# Mutating a minibinder against a Planctomycetota transcriptional repressor

The starting design was a 70-residue minibinder that laid its second strand alongside a strand of its target, a transcriptional repressor from Planctomycetota. Backbone hydrogen bonds joined the strands, while the binder's helix and a loop covered a neighbouring, largely hydrophobic surface.

Target sequence, possibly a single domain of the protein: MSVERRTTRQQRAVRSAILEAGRPLSIEEIHEEARASAPTIGLRTVYRVVRRLEEDREIAPVTLPGKPNRYESADVAATHHHHFHCESCDRVFDVRGCVSRLQQLLPTGFVLAGHELTFWGACEECSTARSTDGAEPGRSRGRQVDRA

Starting binder: MRLELRIGRRRVRVEINLYVYDKRARGAAARRPRRLPFTPEVERRLRAFARARGLEIFRLSDRVLFRRLQ

Predicted structure:
Amino acid sequence: MSVERRTTRQQRAVRSAILEAGRPLSIEEIHEEARASAPTIGLRTVYRVVRRLEEDREIAPVTLPGKPNRYESADVAATHHHHFHCESCDRVFDVRGCVSRLQQLLPTGFVLAGHELTFWGACEECSTARSTDGAEPGRSRGRQVDRA
Amino acid sequence: MRLELRIGRRRVRVEINLYVYDKRARGAAARRPRRLPFTPEVERRLRAFARARGLEIFRLSDRVLFRRLQ
Repeated sequence: MSVERRTTRQQRAVRSAILEAGRPLSIEEIHEEARASAPTIGLRTVYRVVRRLEEDREIAPVTLPGKPNRYESADVAATHHHHFHCESCDRVFDVRGCVSRLQQLLPTGFVLAGHELTFWGACEECSTARSTDGAEPGRSRGRQVDRA
Repeated sequence: MRLELRIGRRRVRVEINLYVYDKRARGAAARRPRRLPFTPEVERRLRAFARARGLEIFRLSDRVLFRRLQ
């Protein structure tokens, strides 16, 4: 009885972490988020639950070159969207919209079957932190002269 | 294919993977999409595509094109 309740709590914690994130999460990020409601959950349990959720098609993997998979809800995965990888904080974010007329890239003899776009750079949070390093506290916008 | 673009004051790296059917392919190969080969013609088309949108390409590489549908 108590083992079954702990397992259900752990499964719910992992599911909620992924479904409520608003972006694809790594296994490590899922584990961290799941600890909020399942403090003793281990990484092995997170892997097992993620595998089950993927097999049940509740979540889908997001694959980035040279990186471990991240995971997002199947509902989000069913939408047409792309991903932005922040090189500063290593978070992945969803990018809505599409580049139109990708068929223009195709030479004669090819028909477009699908596409993937991935972006890398600094996210808004990391860009803002970098921009404010030389700014005085309390300034919100506008041009200002940095004084050391 | 991998680009480094300027959008406003920011530099953003973009990986573009296009999956295509080759009209000349036969048999099982005709039923499976393939990654678009990065050829000089594709590069010319990409540069024209970017120019038409006011995008500046700083760096272009085909390394990321090797990601497969398998």

The pairing ran from binder Arg13, opposite target Trp120, to binder Lys23, opposite target Gly109. The binder's helix lay over the target stretch from Val99 to Pro107. Every residue mentioned here with a number above 70 belongs to the target, and all mutations were in the binder. Both the structures and the outcomes, judged at the interface, were computed rather than measured.

## Round 1: Tyr19Phe + Val20Asn + Leu36Tyr + Phe49Ser

What this variant did to predicted binding, relative to the starting design, was reduce it sharply. It could not be placed reliably on the target, so its new contacts were unknown.

Tyr19 had hydrogen-bonded to target Glu116, presumably through the hydroxyl that phenylalanine lacks. Val20 and Leu36 had rested against target Leu106 and Phe110, and Phe49 had covered the area around target Leu102 and Leu105. With several contacts altered together, no single mutation could be blamed from this round.

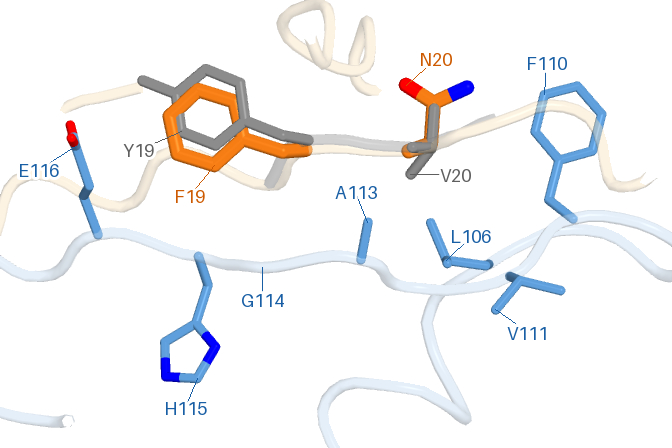
Tyr19Phe and Val20Asn near target Leu106, Phe110 and Glu116, with old side chains in gray, new ones in orange and target residues in blue. Here and below, any dashes link polar atoms that lie close in one sampled model; the text counts only contacts that most of the models share.

## Round 2: Tyr21Gly

With Tyr21Gly applied, binding was predicted to be reduced. Glycine kept the backbone hydrogen bond to target Val111 but lost the tyrosine's contact with Ala113. Nearby, Val20 lost target Val111 and Asp22 lost target Phe110. Glycine is flexible and a poor strand former, so it may have loosened this end of the pairing.

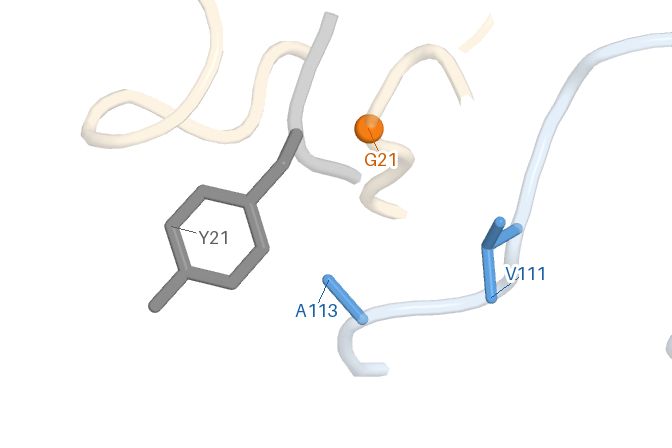
Tyr21Gly beside target Val111 and Ala113.

## Round 3: Tyr21Glu + Glu41Leu + Arg45Met + Arg67Asn

After these mutations, the binder was expected to bind more loosely. Met45 still lay against target Leu105 and Leu106 but could not reproduce the arginine's hydrogen bonds to the backbone of Gln104 and Leu106. Leu41 only grazed target Pro107, where the glutamate had sat snugly.

Glu21 kept the tyrosine's contacts, and position 67 made no lasting contact either way. Binder Leu18, Val20 and Leu36 also lost some packing, so the missing hydrogen bonds were only one plausible cause.

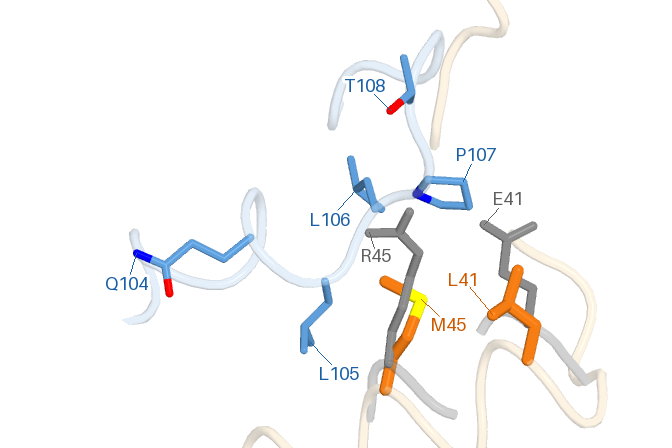
Arg45Met and Glu41Leu along target Gln104 to Thr108.

## Round 4: Arg6Lys

Arg6Lys did essentially nothing to predicted binding. Neither side chain, on the binder's first strand, engaged the target consistently, and the positive charge was conserved. The mutation was not kept.

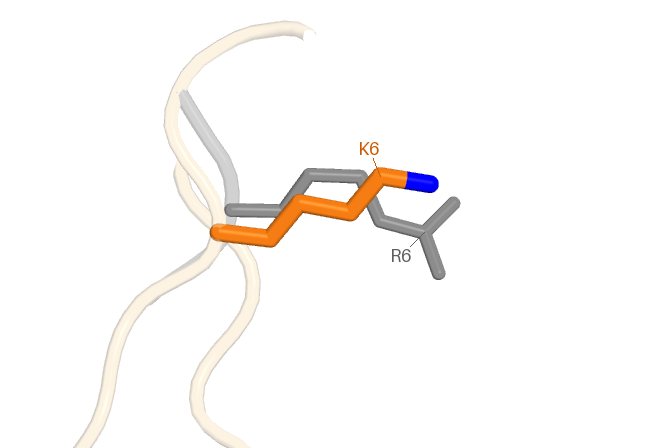
Arg6Lys, with no target residue near enough to show.

## Round 5: Val12Phe + Leu36Ile + Arg45Leu + Arg67Met

With this set applied, modelled binding was greatly reduced, and no dependable arrangement of the complex emerged. Val12 had touched target Phe119, Leu36 had touched Leu106 and Phe110, and Arg67 had no regular partner. Leucine at 45 could not supply the arginine's hydrogen bonds, and a ring at 12 might have crowded the strand, but neither idea could be checked.

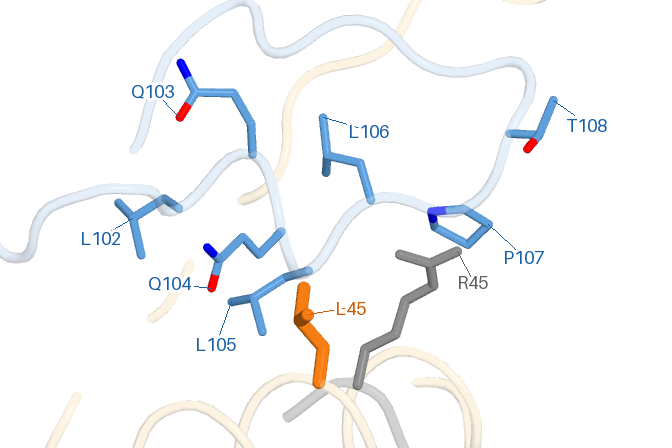
Arg45Leu, with the variant superimposed on the earlier design's pose, near target Gln104, Leu105 and Leu106.

## Round 6: Pro37Thr

After Pro37Thr, the binder was predicted to bind as before. The loop proline had leaned on target Phe110. Threonine gave up that contact, and neighbouring Leu36 lost it too, which suggested that this loop's hold on Phe110 was dispensable. Proline stayed.

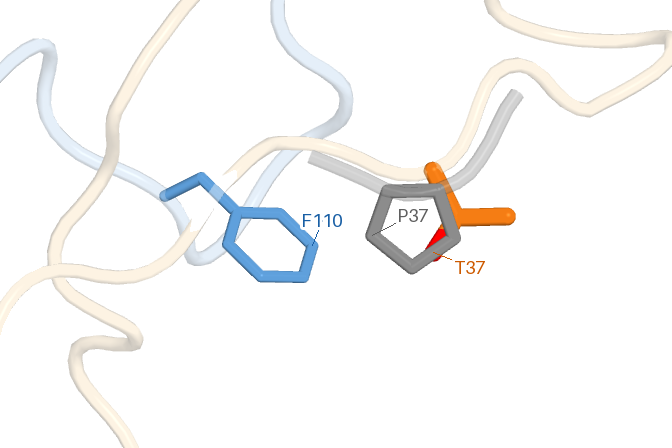
Pro37Thr next to target Phe110.

## Round 7: Phe49Tyr

Phe49Tyr made essentially no difference to computed binding. On the binder's helix, tyrosine retained the contacts with target Val99, Leu102, Gln104 and Leu105, lost Arg101, and added a hydrogen bond to the backbone of Ser100. Binder Val12 also reached target Phe84. A new hydrogen bond often just replaces one to water, which may explain the lack of benefit. The mutation was dropped.

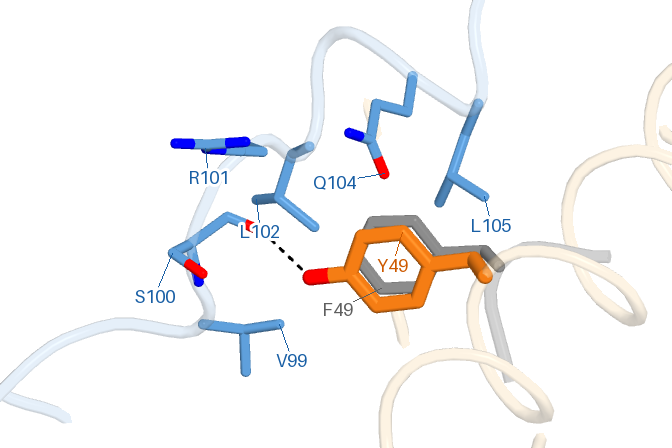
Phe49Tyr among target Val99, Ser100, Arg101, Leu102, Gln104 and Leu105.

## Round 8: Val20Asn

With Val20Asn applied alone, predicted binding fell steeply, and the binder had no reliable position on the target. Valine had sat in the paired strand against target Leu106, Phe110 and Val111. Asparagine is similar in size, but it favors strands less and its amide is costly to bury among hydrophobic groups. This mutation could have been enough to account for round 1, although that did not clear the others made there.

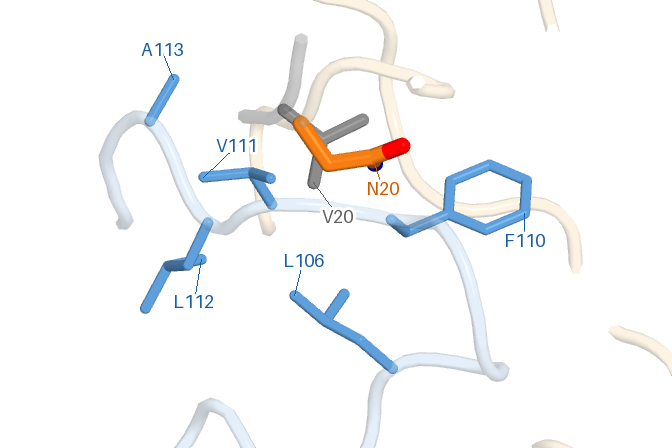
Val20Asn facing target Leu106, Phe110, Val111 and Leu112.

## Round 9: Val12Ile + Ala50Arg + Arg53Leu + Leu65Ile

After these mutations, the binder was predicted to bind tighter than the starting design, and its pose shifted. Arg53 had hydrogen-bonded to the backbone of target Ser100, whereas Leu53 nestled against Arg101, Leu102 and Leu105. Farther along the helix, Ile65 gained a contact with target Phe84. Ile12 only brushed target Phe119 and Trp120, and position 50 remained out of steady contact.

Elsewhere, Met1 reached target Leu105, Ile16 reached Leu102 and Ala52 reached Arg101, while Phe49 let go of Leu102 and Leu105. Better hydrophobic seating of the helix was a reasonable reading, but no mutation was isolated. All four were carried forward in the best design so far.

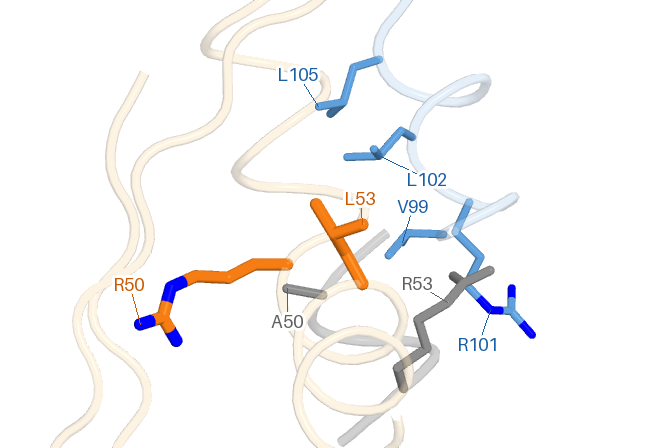
Arg53Leu and Ala50Arg near target Val99, Arg101, Leu102 and Leu105, with the old binder superimposed on the new pose.

## Round 10: Asp62Tyr

What Asp62Tyr did to predicted binding, relative to the round 9 design, was improve it. Neither residue at this helix position had a stable target contact, so direct contacts did not explain the gain.

Around it, Leu60 picked up target Phe119, Val64 picked up Cys123 and Glu15 picked up Trp120. Leu53 lost target Arg101 and Leu102, and Glu56 lost a hydrogen bond to the Arg101 backbone. Aspartate is unfavorable within helices, so replacing it may have helped this segment settle. Tyr62 joined the best design so far.

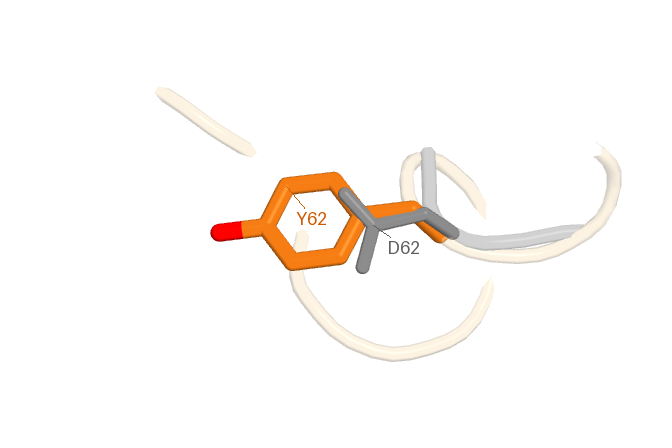
Asp62Tyr, with no target residue close enough to draw.

## Round 11: Glu56Arg

With Glu56Arg applied, computed binding was weaker than for the best design so far. Arginine preserved this helix position's contact with target Val99 and its hydrogen bond to Ser100, but brought a positive charge up against target Arg101. Repulsion was the likely cost. The contacts that Glu15, Leu60 and Val64 had just gained also disappeared.

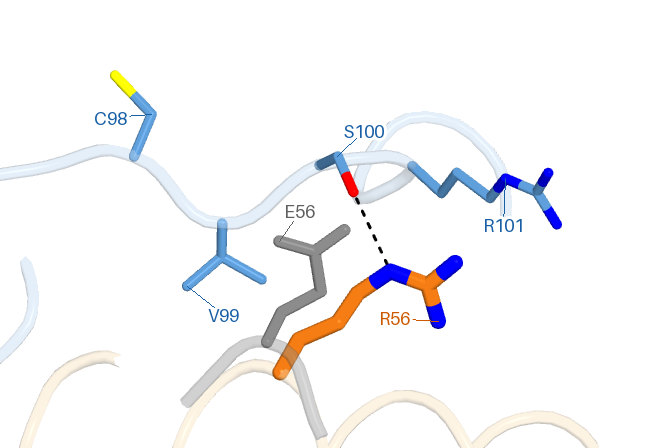
Glu56Arg beside target Cys98, Val99, Ser100 and Arg101.

## Round 12: Arg2Ser

After Arg2Ser, the binder was expected to bind about as well as before. This first-strand position had no persistent target contact with either residue. Leu53 gained target Leu105, while Arg10 lost its hydrogen bond to target Ser127 and Glu15 lost Trp120. Arg2 was retained.

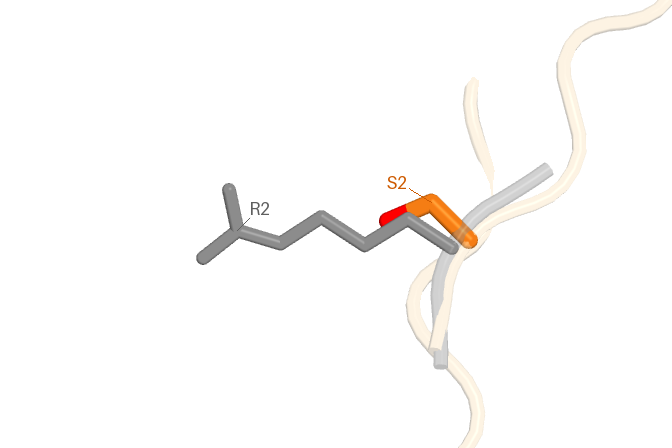
Arg2Ser, with no target residue in drawing range.

## Round 13: Arg10Tyr + Ile16Ala + Lys23Ser + Arg45Tyr

The predicted effect of this variant was a large loss of binding. Tyr10 stayed against target Ser127 without the hydrogen bond, and Ala16 scarcely reached Leu117, which isoleucine had covered. Ser23 kept the backbone pairing with target Gly109 and added a hydrogen bond there, but lost Val111. Tyr45 lay across target Leu105 to Pro107 without the arginine's hydrogen bonds.

Binder Met1, Leu18 and Val20 also lost contacts with target leucines. Thinner packing and lost polar bonds could both have contributed.

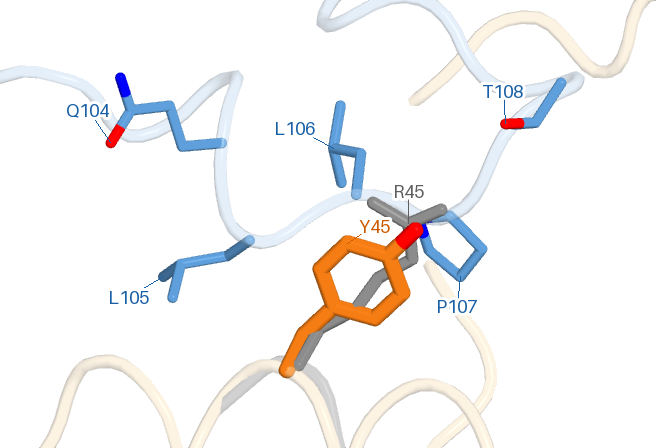
Arg45Tyr over target Gln104 to Thr108.

## Round 14: Arg13Tyr + Glu15Gln + Leu18Phe + Asp22Lys

With these strand mutations applied, binding was predicted to be far weaker, and the modelled placement was too uncertain to read. Arg13 had formed a salt bridge with target Glu87, which tyrosine cannot make. Leu18 had fitted among target Leu102, Leu105 and Leu112, where phenylalanine may have been too bulky. Glu15 and Asp22 had touched target Trp120 and Phe110, respectively. The individual effects could not be separated.

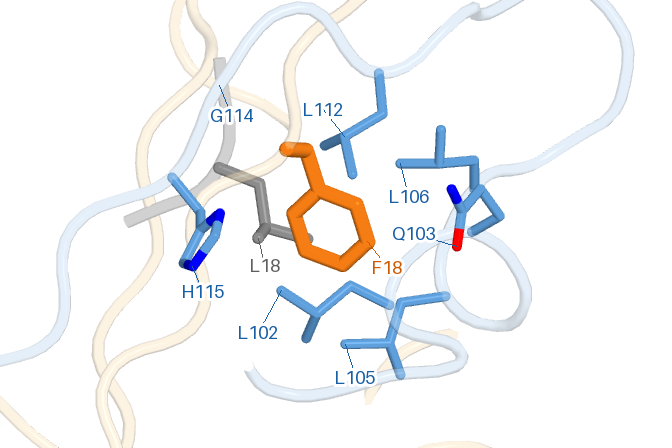
Leu18Phe, with the variant overlaid on the earlier design's pose, among target Leu102, Leu105, Leu106 and Leu112.

## Round 15: Glu15Leu + Tyr21Val + Val64Thr + Ile65Pro

After this set, the binder was predicted to bind much more loosely. Leu15 preserved the glutamate's contacts, and Val21 kept its backbone pairing but lost target Ala113.

The helix changed more. Val64 had touched target Phe84, Phe93 and Cys123 and made a backbone hydrogen bond with Glu124, whereas Thr64 met only Val95. Pro65 left target Phe84 and merely skimmed Asp94. Proline lacks the amide hydrogen that a helix needs, so distortion of this end was plausible, though unproven.

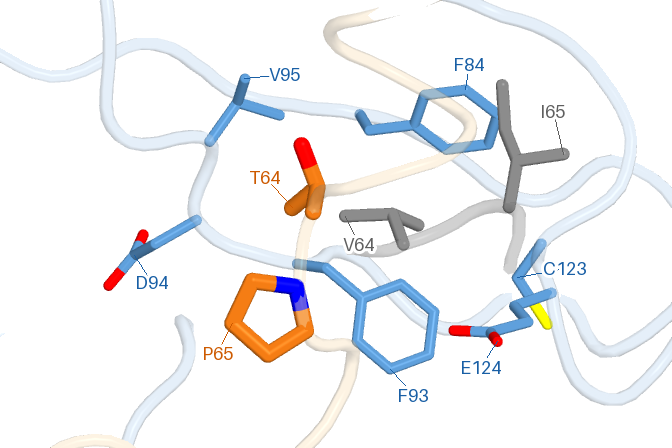
Val64Thr and Ile65Pro near target Phe84, Phe93, Val95, Cys123 and Glu124.

## Round 16: Phe49Ala

What Phe49Ala did to modelled binding was essentially nothing. The ring had contacted target Arg101, Gln104 and Leu105, and alanine made only glancing contact with the last two. Leu53 gained target Leu105 and Glu56 pressed against Ser100, perhaps compensating. In this design, a large interface side chain appeared dispensable, though the mutation was not adopted.

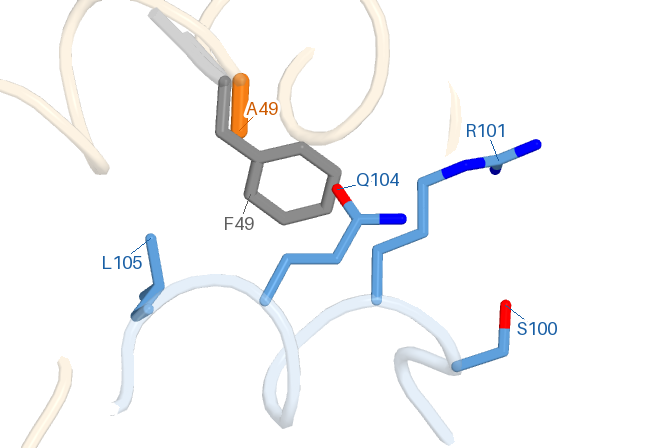
Phe49Ala opposite target Ser100, Arg101, Gln104 and Leu105.

## Round 17: Tyr19Ser + Val20Leu + Val42Trp + Arg45Ser

With these mutations applied, expected binding was greatly reduced. Ser19 maintained the backbone pairing but lost target Glu116. Leu20 kept target Leu106 and Leu112 while losing Phe110 and Val111, a hint that shape mattered there as well as hydrophobicity. Trp42 added target Phe110 to its Pro107 contact, while Ser45 touched only Pro107 and lacked the arginine's hydrogen bonds.

Binder Leu18 traded target Leu102 and Leu105 for His115. New contacts, including those of Ile12 with target Phe84 and Phe119, apparently did not offset the losses.

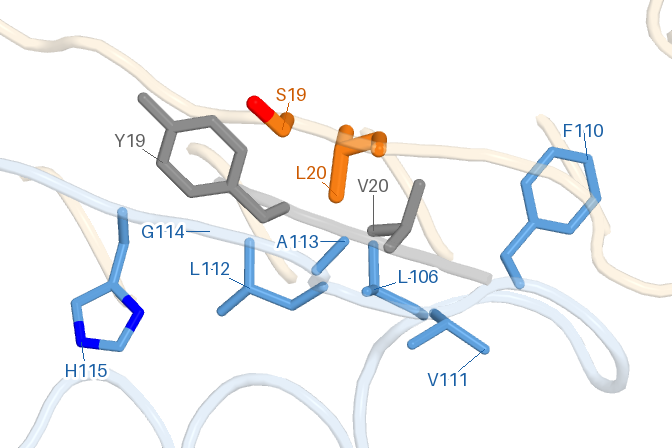
Tyr19Ser and Val20Leu near target Leu106 and Phe110 to His115.

## Round 18: Ser61Phe

After Ser61Phe, the binder was predicted to hold the target more loosely. Phenylalanine met the same target residues as serine, Phe84 and Phe119, but its helix neighbours changed partners. Val64 lost target Phe84 and Phe93, and Leu60 exchanged Phe119 for Val95. The ring probably took up too much room for the helix to sit closely, and Ser61 stayed.

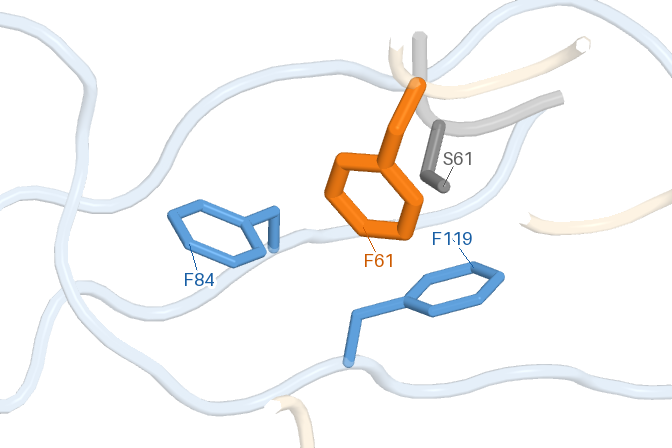
Ser61Phe against target Phe84 and Phe119.

## The final design

The best design overall came from round 10 and carried Val12Ile + Ala50Arg + Arg53Leu + Asp62Tyr + Leu65Ile. Its predicted binding was far better than that of the starting design, and its interface was modelled with confidence.

Final binder: MRLELRIGRRRIRVEINLYVYDKRARGAAARRPRRLPFTPEVERRLRAFRRALGLEIFRLSYRVIFRRLQ

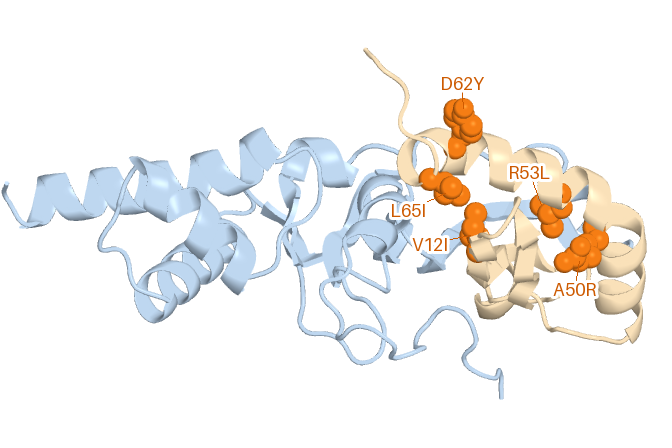
The whole final complex, with the target in pale blue, the binder in pale orange and side chains that differ from the start as orange spheres.

## What this target wants from a binder

The predictions favored a binder strand paired with target Gly109 to Trp120, with hydrophobic side chains at binder positions 14, 16, 18 and 20. The clearest evidence concerned Val20, facing target Leu106 and Phe110, where polar asparagine alone was very damaging. Glycine at 21 was also disfavored. The polar links from Arg13 to target Glu87, Tyr19 to Glu116, and Arg45 to the Gln104 and Leu106 backbone looked worth keeping, although those residues were only ever changed in groups.

The predictions also favored a helix seated closely on target Phe84, Phe93 and Phe119, using aliphatic side chains at 57, 60, 64 and 65 and a small one at 61. Tyrosine was preferred to aspartate at 62, apparently indirectly, and Leu53 belonged to a beneficial combination. Positions 2, 6, 37 and 49 tolerated the single mutations tried. On the helix, the modelled results argued against a positive charge at 56 beside target Arg101, a bulky ring at 61 and, less certainly, threonine at 64 or proline at 65.